Student: Here is the target, a DinB family protein from Ignavibacteriota: MDEYERVALELKNLLSTITQEEFTKIRDPFTKDEDCRSIQSVMKHVVAAGYRYADQFCDFLMKPKENHNYHIYNVLNAIDEFEKVIQLTSETVVGNLQMTREEIQSTLAETRWGQLNIEMMFEHAIVHILRHRRQIEKLLQSGR

And here is the starting design, a 72-residue minibinder: MSLPDITADQVRNATDDELDDIARSKGGAEKLAASLDDYEDDEGDWEIAMIFILAVLRRAGLTQYIFRHFEN

Predicted complex (target, then binder):
């Protein structure tokens, strides 16, 4: 959990340095991946994926899932919504942060990505944030 | 000196045993983690490749190479 919060804080700090113009600028008009055209589109994807990871944690822990209604249209709103994702994830997993190896293995379940346990899903979620922070950094430095 | 990169096609076509062998070779875990960059333009492919590479590196005790790759 500490690693998840650290990488989330690092992404929020990066976003706080970005103007609204930089956030919405189309930087790769030739990509077929609409999620990668601007920092705004990257953050739409990051927030959507963050809620999908939180839903999977609910499934692992047999907790009810909530509907997620949000819009990503500026930097402050993106930061605010990303914070909501982090808070939801923290609240979902509270009380389960020190699982035994046997408890972790018992969470093994079929997911949209294949068979995973809760520990692997956390690692996946952390790396996903790191991947897109790096992507945003590249977009900021790219003249393309 | 630079080791050969592991391509998306190599990961997509490898068996679990082949990926395990790659991970245990000199520099293999680092190269396997870096191969995720070959999927950067396709979120679905990236997510699938990440699961296979994560499973392999966890079995080898080498998951730190994934975090290291993306933090640098």
């Amino acid at each position: 959990m500490d690693e998840y919060e650290r990488v989330a804080l690092e992404l929020k700090n990066l976003l706080s340095t970005i103007t609204q113009e930089e956030f919405t600028k189309i930087r790769d008009p030739f990509t077929k991946d609409e999620d990668c055209r601007s920092i705004q589109s990257v953050m739409k994807h990051v927030v959507a994926a963050g809620y999908r990871y939180a839903d999977q944690f609910c499934d692992f822990l047999m907790k009810p899932k909530e509907n997620h209604n949000y819009h990503i249209y500026n930097v402050l709103n993106a930061i605010d919504e990303f914070e909501k994702v982090i808070q939801l994830t923290s609240e979902t997993v509270v009380g389960n942060l020190q699982m035994t190896r046997e408890e972790i293995q018992s969470t093994l379940a079929e997911t949209r990505w294949g068979q995973l346990n809760i520990e692997m899903m956390f690692e996946h979620a952390i790396v996903h944030i790191l991947r897109h922070r790096r992507q945003i950094e590249k977009l900021l430095q790219s003249g393309r | 000196m630079s080791l050969p990169d592991i391509t998306a096609d190599q990961v997509r076509n490898a068996t679990d045993d082949e990926l395990d062998d790659i991970a245990r070779s000199k520099g293999g875990a680092e190269k396997l983690a870096a191969s995720l960059d070959d999927y950067e333009d396709d979120e679905g492919d990236w997510e699938i490749a990440m699961i296979f590479i994560l499973a392999v590196l966890r079995r080898a005790g080498l998951t730190q190479y994934i975090f290291r790759h993306f933090e640098n």

How does it sit?

Tutor: Its fourth and fifth helices lie against a mostly helical surface. Binder residues Trp46, Met50, Leu54, Phe67 and Phe70 cover the target's stretch from Met120 to Arg134, with salt bridges around the edges. All the structures and outcomes we discuss are computed predictions, not measurements.

Student: With that as the reference, what does proline in place of Glu43 do?

Tutor: It scores below the reference. Glu43, in the fourth helix, hydrogen-bonds to the target's His45 and His128 and forms a salt bridge with Arg131. Proline's side chain can do neither, and no reliable pose emerges.

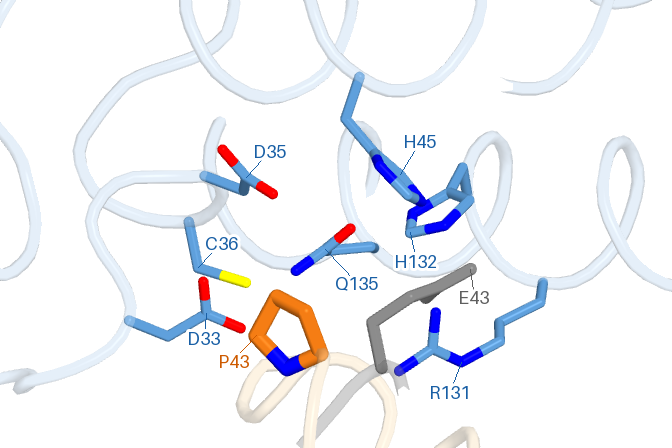
Proline in place of Glu43, overlaid on the earlier pose near His45 and Arg131, with the old side chain gray, the new one orange and target residues blue. These views use one predicted model apiece and draw its polar contacts as dashes; a bond that most other predictions lack is treated as absent in the text.

Student: And tryptophan in place of Glu43?

Tutor: Predicted affinity decreases, and the placement is again uncertain. A bulky ring probably suits this polar spot poorly.

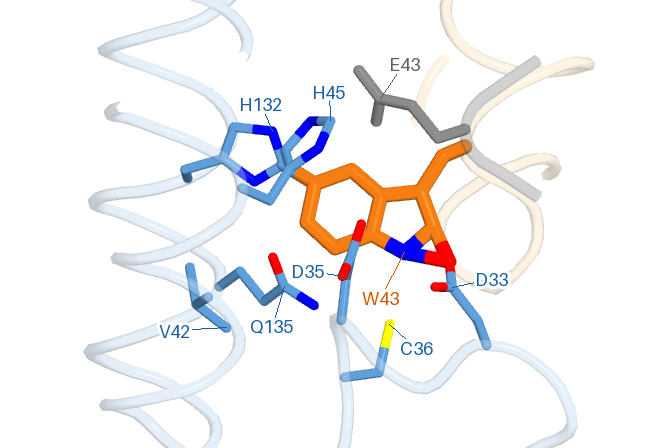
Tryptophan in place of Glu43, near the target's Asp33, Cys36 and His45.

Student: What about asparagine in place of Glu43?

Tutor: The modelled interaction gets stronger. Asn43 gives up the salt bridge but hydrogen-bonds to the target's Arg131 and Asp33 while still resting against His45. A small neutral amide may fit better among these mixed charges. This becomes the reference.

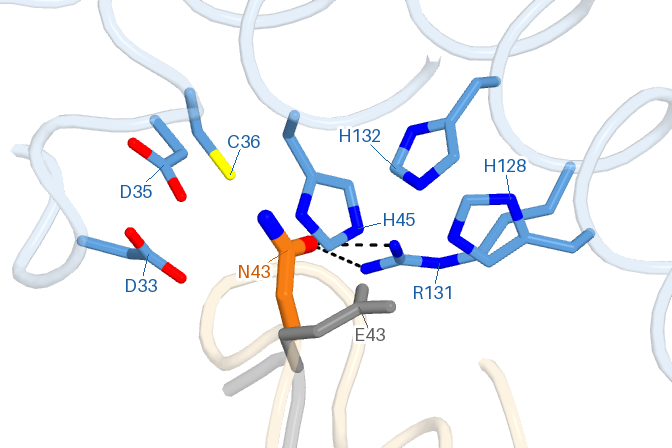
Asparagine in place of Glu43, near the target's Asp33, His45 and Arg131.

Student: How does asparagine in place of Leu54 fare?

Tutor: It is far inferior by the score. Leu54, also in the fourth helix, packs against the target's Met120 and Glu123. The variant has no dependable pose, plausibly because a polar amide cannot replace that hydrophobic contact.

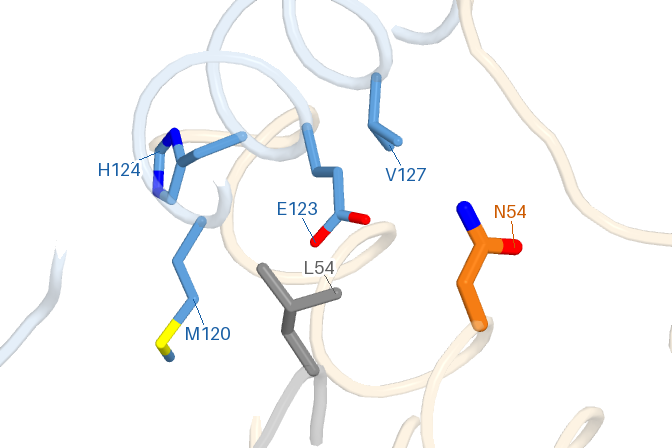
Asparagine in place of Leu54, overlaid on the earlier pose near the target's Met120 and Glu123.

Student: Valine in place of Ile51?

Tutor: Predicted affinity increases. Ile51 touches the target's Trp113, Leu116 and His124, and valine keeps only the first two. Elsewhere, the binder's Glu71 gains a salt bridge to Arg133 but approaches the like-charged Glu10. The smaller side chain may settle more easily, though the contacts give no clear reason. Val51 joins Asn43 in the reference.

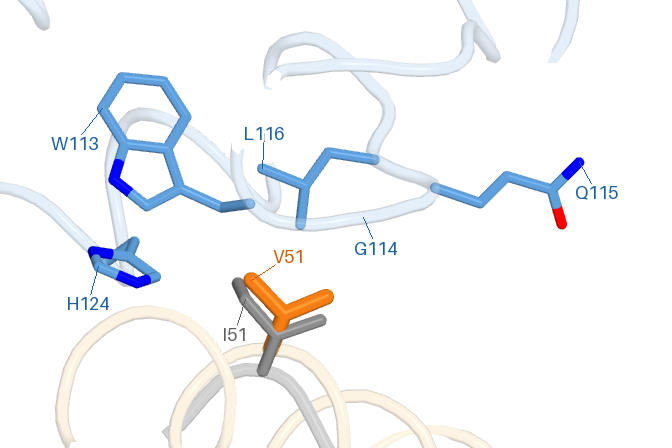
Valine in place of Ile51, near the target's Trp113, Leu116 and His124.

Student: In the fifth helix, what does tyrosine in place of Phe67 do?

Tutor: The score is essentially unchanged. The ring still lies against the target's Ile126 and Val127, though it leaves Glu123. The added hydroxyl seems tolerated without helping, so Phe67 stays.

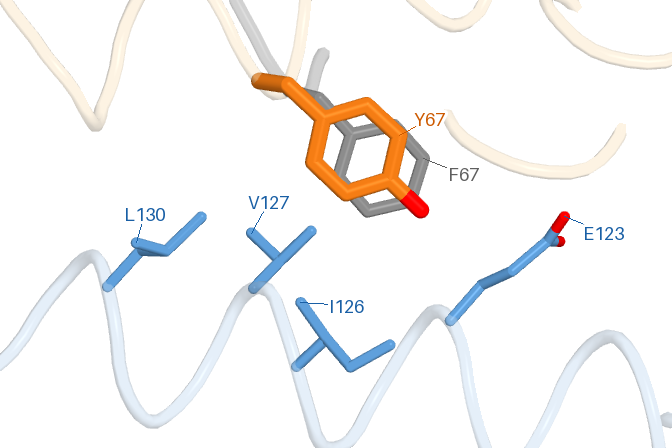
Tyrosine in place of Phe67, near the target's Glu123, Ile126 and Val127.

Student: And tyrosine in place of Trp46?

Tutor: The predicted effect is strongly negative. Trp46 spans the target's Val127, His128 and Arg131. Tyrosine's smaller ring may not cover that patch, but the pose is too uncertain to tell.

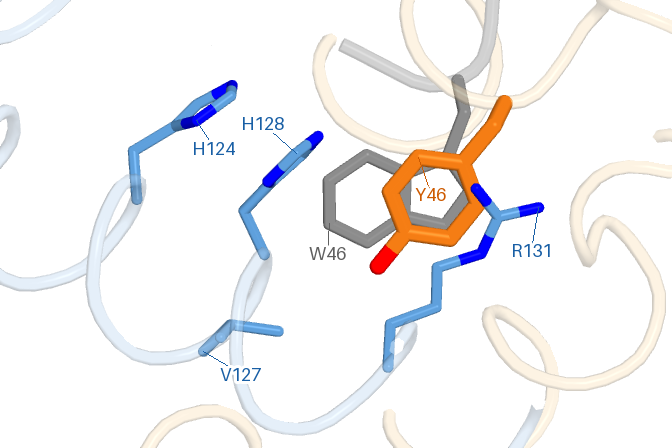
Tyrosine in place of Trp46, overlaid on the earlier pose near the target's Val127, His128 and Arg131.

Student: What happens with proline in place of Asp42?

Tutor: It scores far below the reference. Asp42, in the loop before the fourth helix, sits near the target's Asp33, so removing its charge might seem helpful. Yet no convincing pose forms. Perhaps proline's rigid backbone distorts the loop.

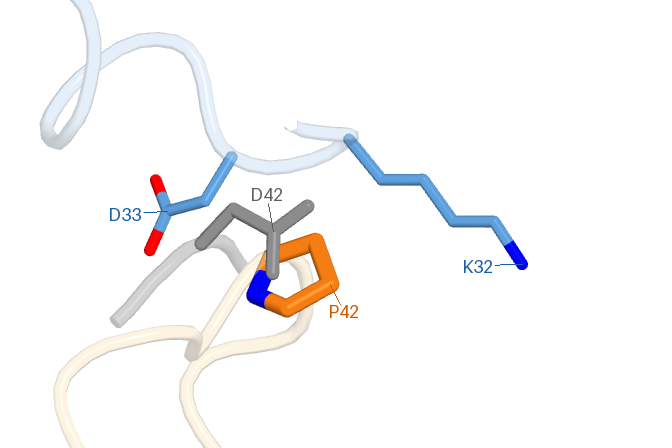
Proline in place of Asp42, near the target's Lys32 and Asp33.

Student: Glutamine in place of Val51?

Tutor: The modelled interaction gets weaker. Glutamine keeps the target's Leu116 but loses Trp113. Along the same binder helix, Leu54 leaves Met120 and Arg58 loses its salt bridge to Glu119. This site appears to prefer a compact hydrophobic group.

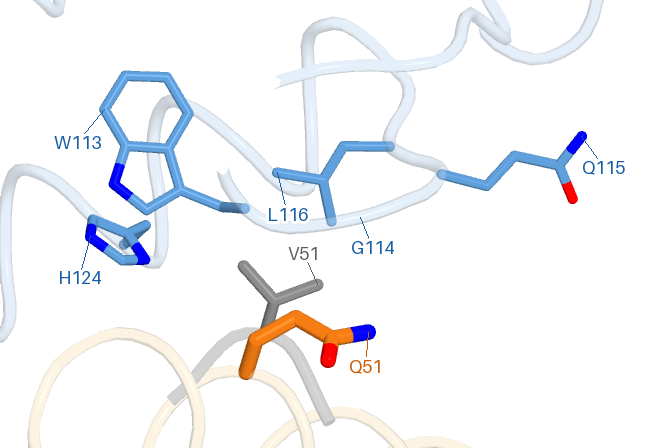
Glutamine in place of Val51, near the target's Trp113 and Leu116.

Student: What does lysine in place of Phe67 give?

Tutor: Predicted affinity decreases sharply. The ring that covers the target's Ile126 and Val127 is gone, and the binder finds no clear placement. Since tyrosine is tolerated, the likely problem is a flexible, charged chain on a hydrophobic patch.

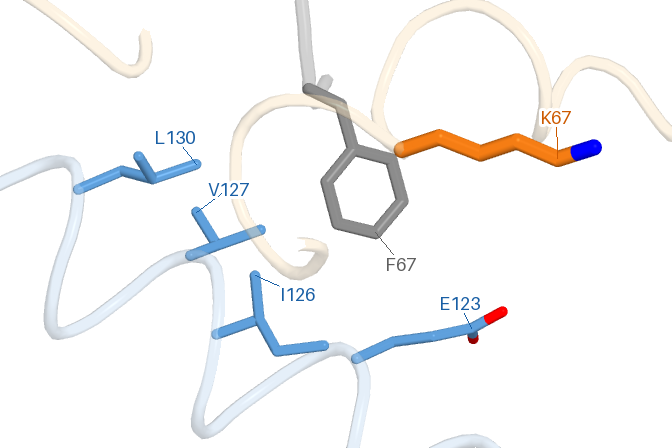
Lysine in place of Phe67, overlaid on the earlier pose near the target's Ile126 and Val127.

Student: And arginine in place of Glu47?

Tutor: That is far inferior by the score. In the reference, Glu47 forms a salt bridge with the target's Arg52 and hydrogen-bonds to Trp113 and His124. Reversing the charge probably repels Arg52 and disrupts this network, and no trustworthy pose remains.

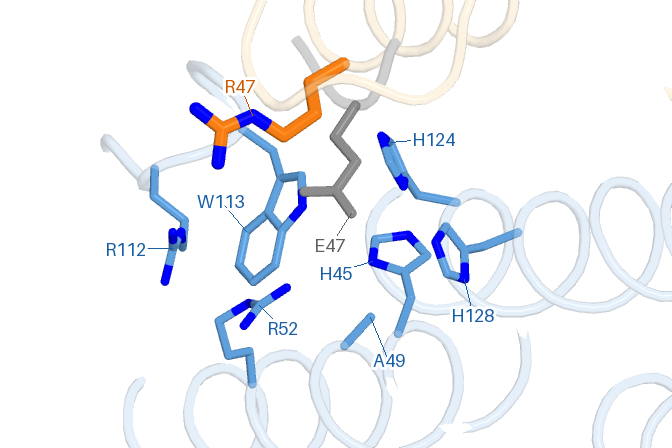
Arginine in place of Glu47, near the target's Arg52, Trp113 and His124.

Student: How about leucine in place of Ile66?

Tutor: The predicted effect is positive. Both side chains contact the target's Val127, and the binder's Glu71 loses its salt bridge to Arg133, so the contacts do not explain the gain. Leucine's greater preference for helices might contribute. The reference now carries Asn43, Val51 and Leu66.

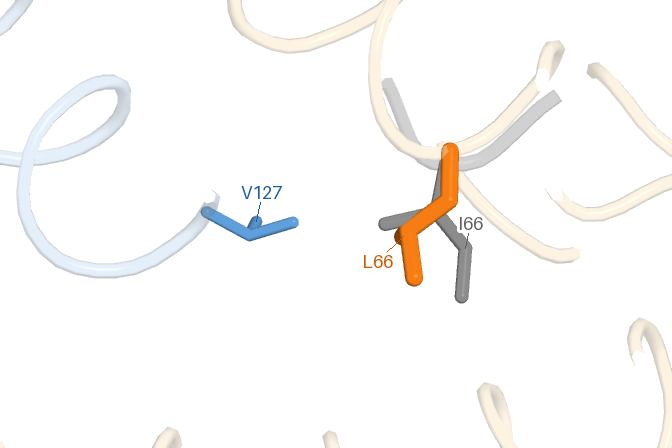
Leucine in place of Ile66, beside the target's Val127.

Student: And leucine in place of Phe70?

Tutor: The modelled interaction gets much weaker. Phe70 reaches the target's Val127, Leu130, Arg131 and Arg134, whereas leucine misses both arginines. The binder's Tyr39 also loses its backbone hydrogen bond to Arg131. A broad, flat ring seems needed to lie against those long side chains.

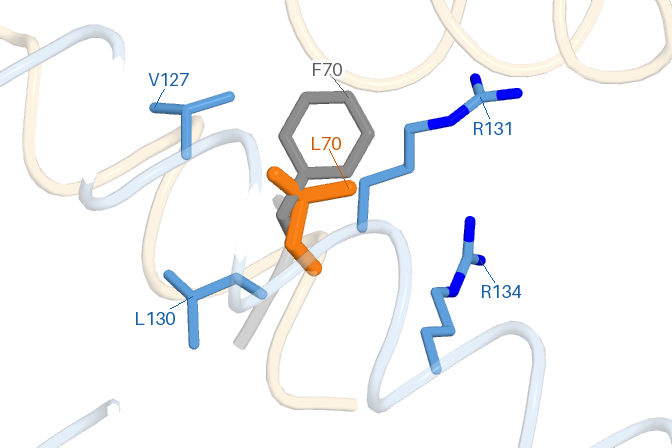
Leucine in place of Phe70, near the target's Val127, Leu130, Arg131 and Arg134.

Student: What does tyrosine in place of Trp46 do on this reference?

Tutor: It again scores far below. This time there is a pose to read: tyrosine keeps the target's Arg131 but loses Val127 and His128. That supports the idea that tryptophan's size matters.

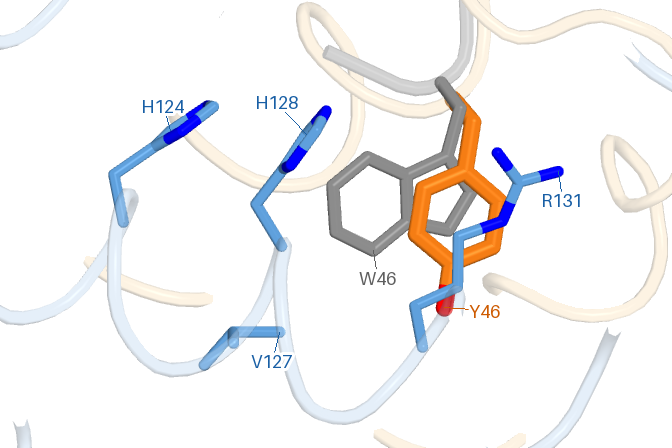
Tyrosine in place of Trp46, near the target's His124, Val127, His128 and Arg131.

Student: Tyrosine in place of His69?

Tutor: Predicted affinity decreases steeply. His69, in the fifth helix, only grazes the target's Arg134, yet the variant has no reliable pose. So light a contact does not account for the loss.

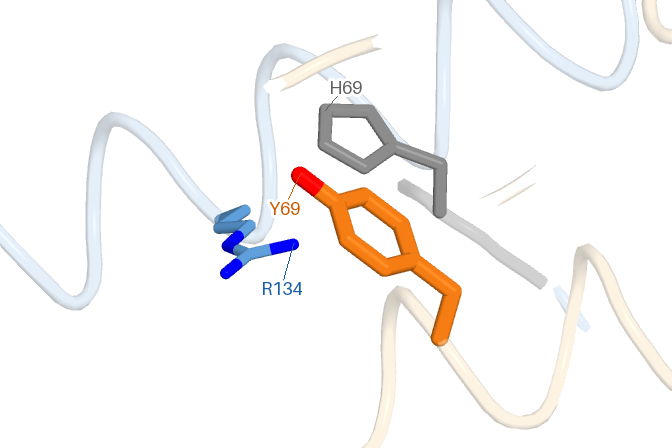
Tyrosine in place of His69, overlaid on the earlier pose near the target's Arg134.

Student: What about leucine in place of Glu47?

Tutor: The predicted effect is strongly negative. In this reference, Glu47 hydrogen-bonds to the target's His45, Trp113, His124 and His128. Leucine merely rests against His124 and Val127, and the binder shifts, losing backbone hydrogen bonds to Arg131. Together with the arginine mutation, this suggests the carboxylate anchors the pose.

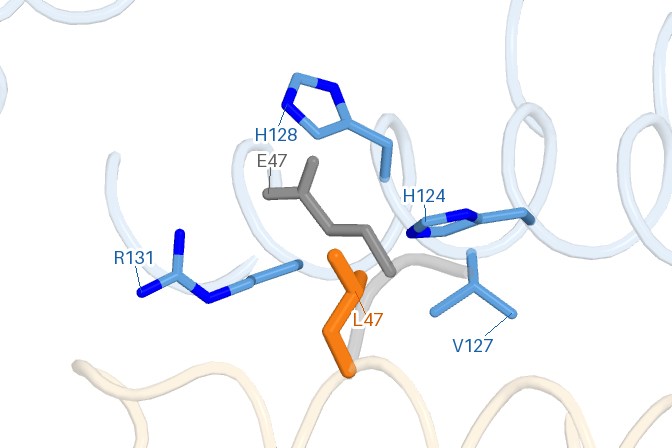
Leucine in place of Glu47, with the reference overlaid on the variant near the target's His124, Val127 and His128.

Student: And alanine in place of Gly44?

Tutor: It is far inferior by the score. Gly44, early in the fourth helix, has no steady target contact. With alanine the binder sits differently, and the new side chain just brushes the target's Arg112. Glycine may provide room or backbone freedom, but that is a guess.

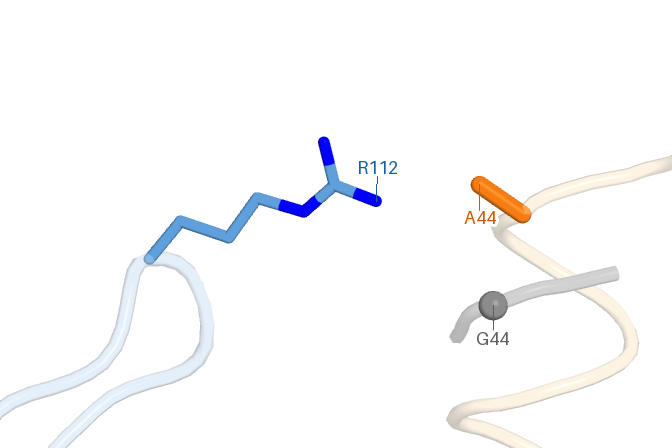
Alanine in place of Gly44, with the reference overlaid on the variant near the target's Arg112.

Student: Which design comes out best?

Tutor: The one with Asn43, Val51 and Leu66. It scores far above the start, and its interface is confidently predicted. Its sequence is: MSLPDITADQVRNATDDELDDIARSKGGAEKLAASLDDYEDDNGDWEIAMVFILAVLRRAGLTQYLFRHFEN

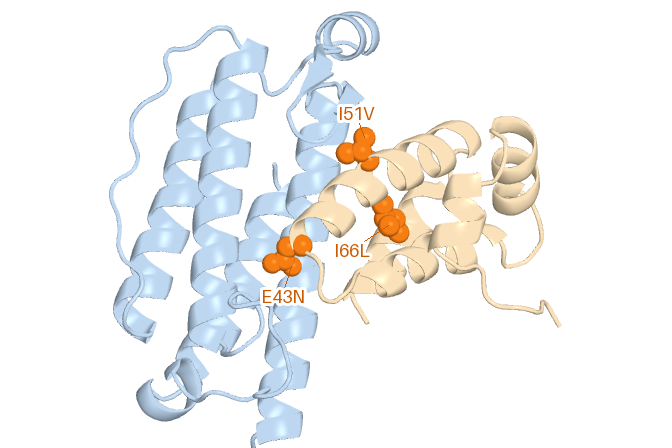
The final complex, with the target pale blue, the binder pale orange and the side chains that differ from the start as orange spheres.

Student: So what does this target want from a binder?

Tutor: The predictions favor large aromatics around the target's Val127: binder Trp46, Phe70, and phenylalanine or tyrosine at 67. They favor aliphatic side chains alongside, with valine at 51 against the target's Trp113 and Leu116, leucine at 54 against Met120, and leucine at 66. The polar patch by the target's His45 suits glutamate at binder position 47 and a small amide at 43. Binder residues Asp37, Glu40, Arg58 and Glu71 form the surrounding salt bridges, though no step tests them.

The predictions disfavor smaller side chains at binder positions 46 and 70, amides at 51 or 54, lysine at 67, losing the carboxylate at 47, proline at 42 or 43, and tryptophan at 43. They also favor keeping Gly44 and His69, little as those touch the target.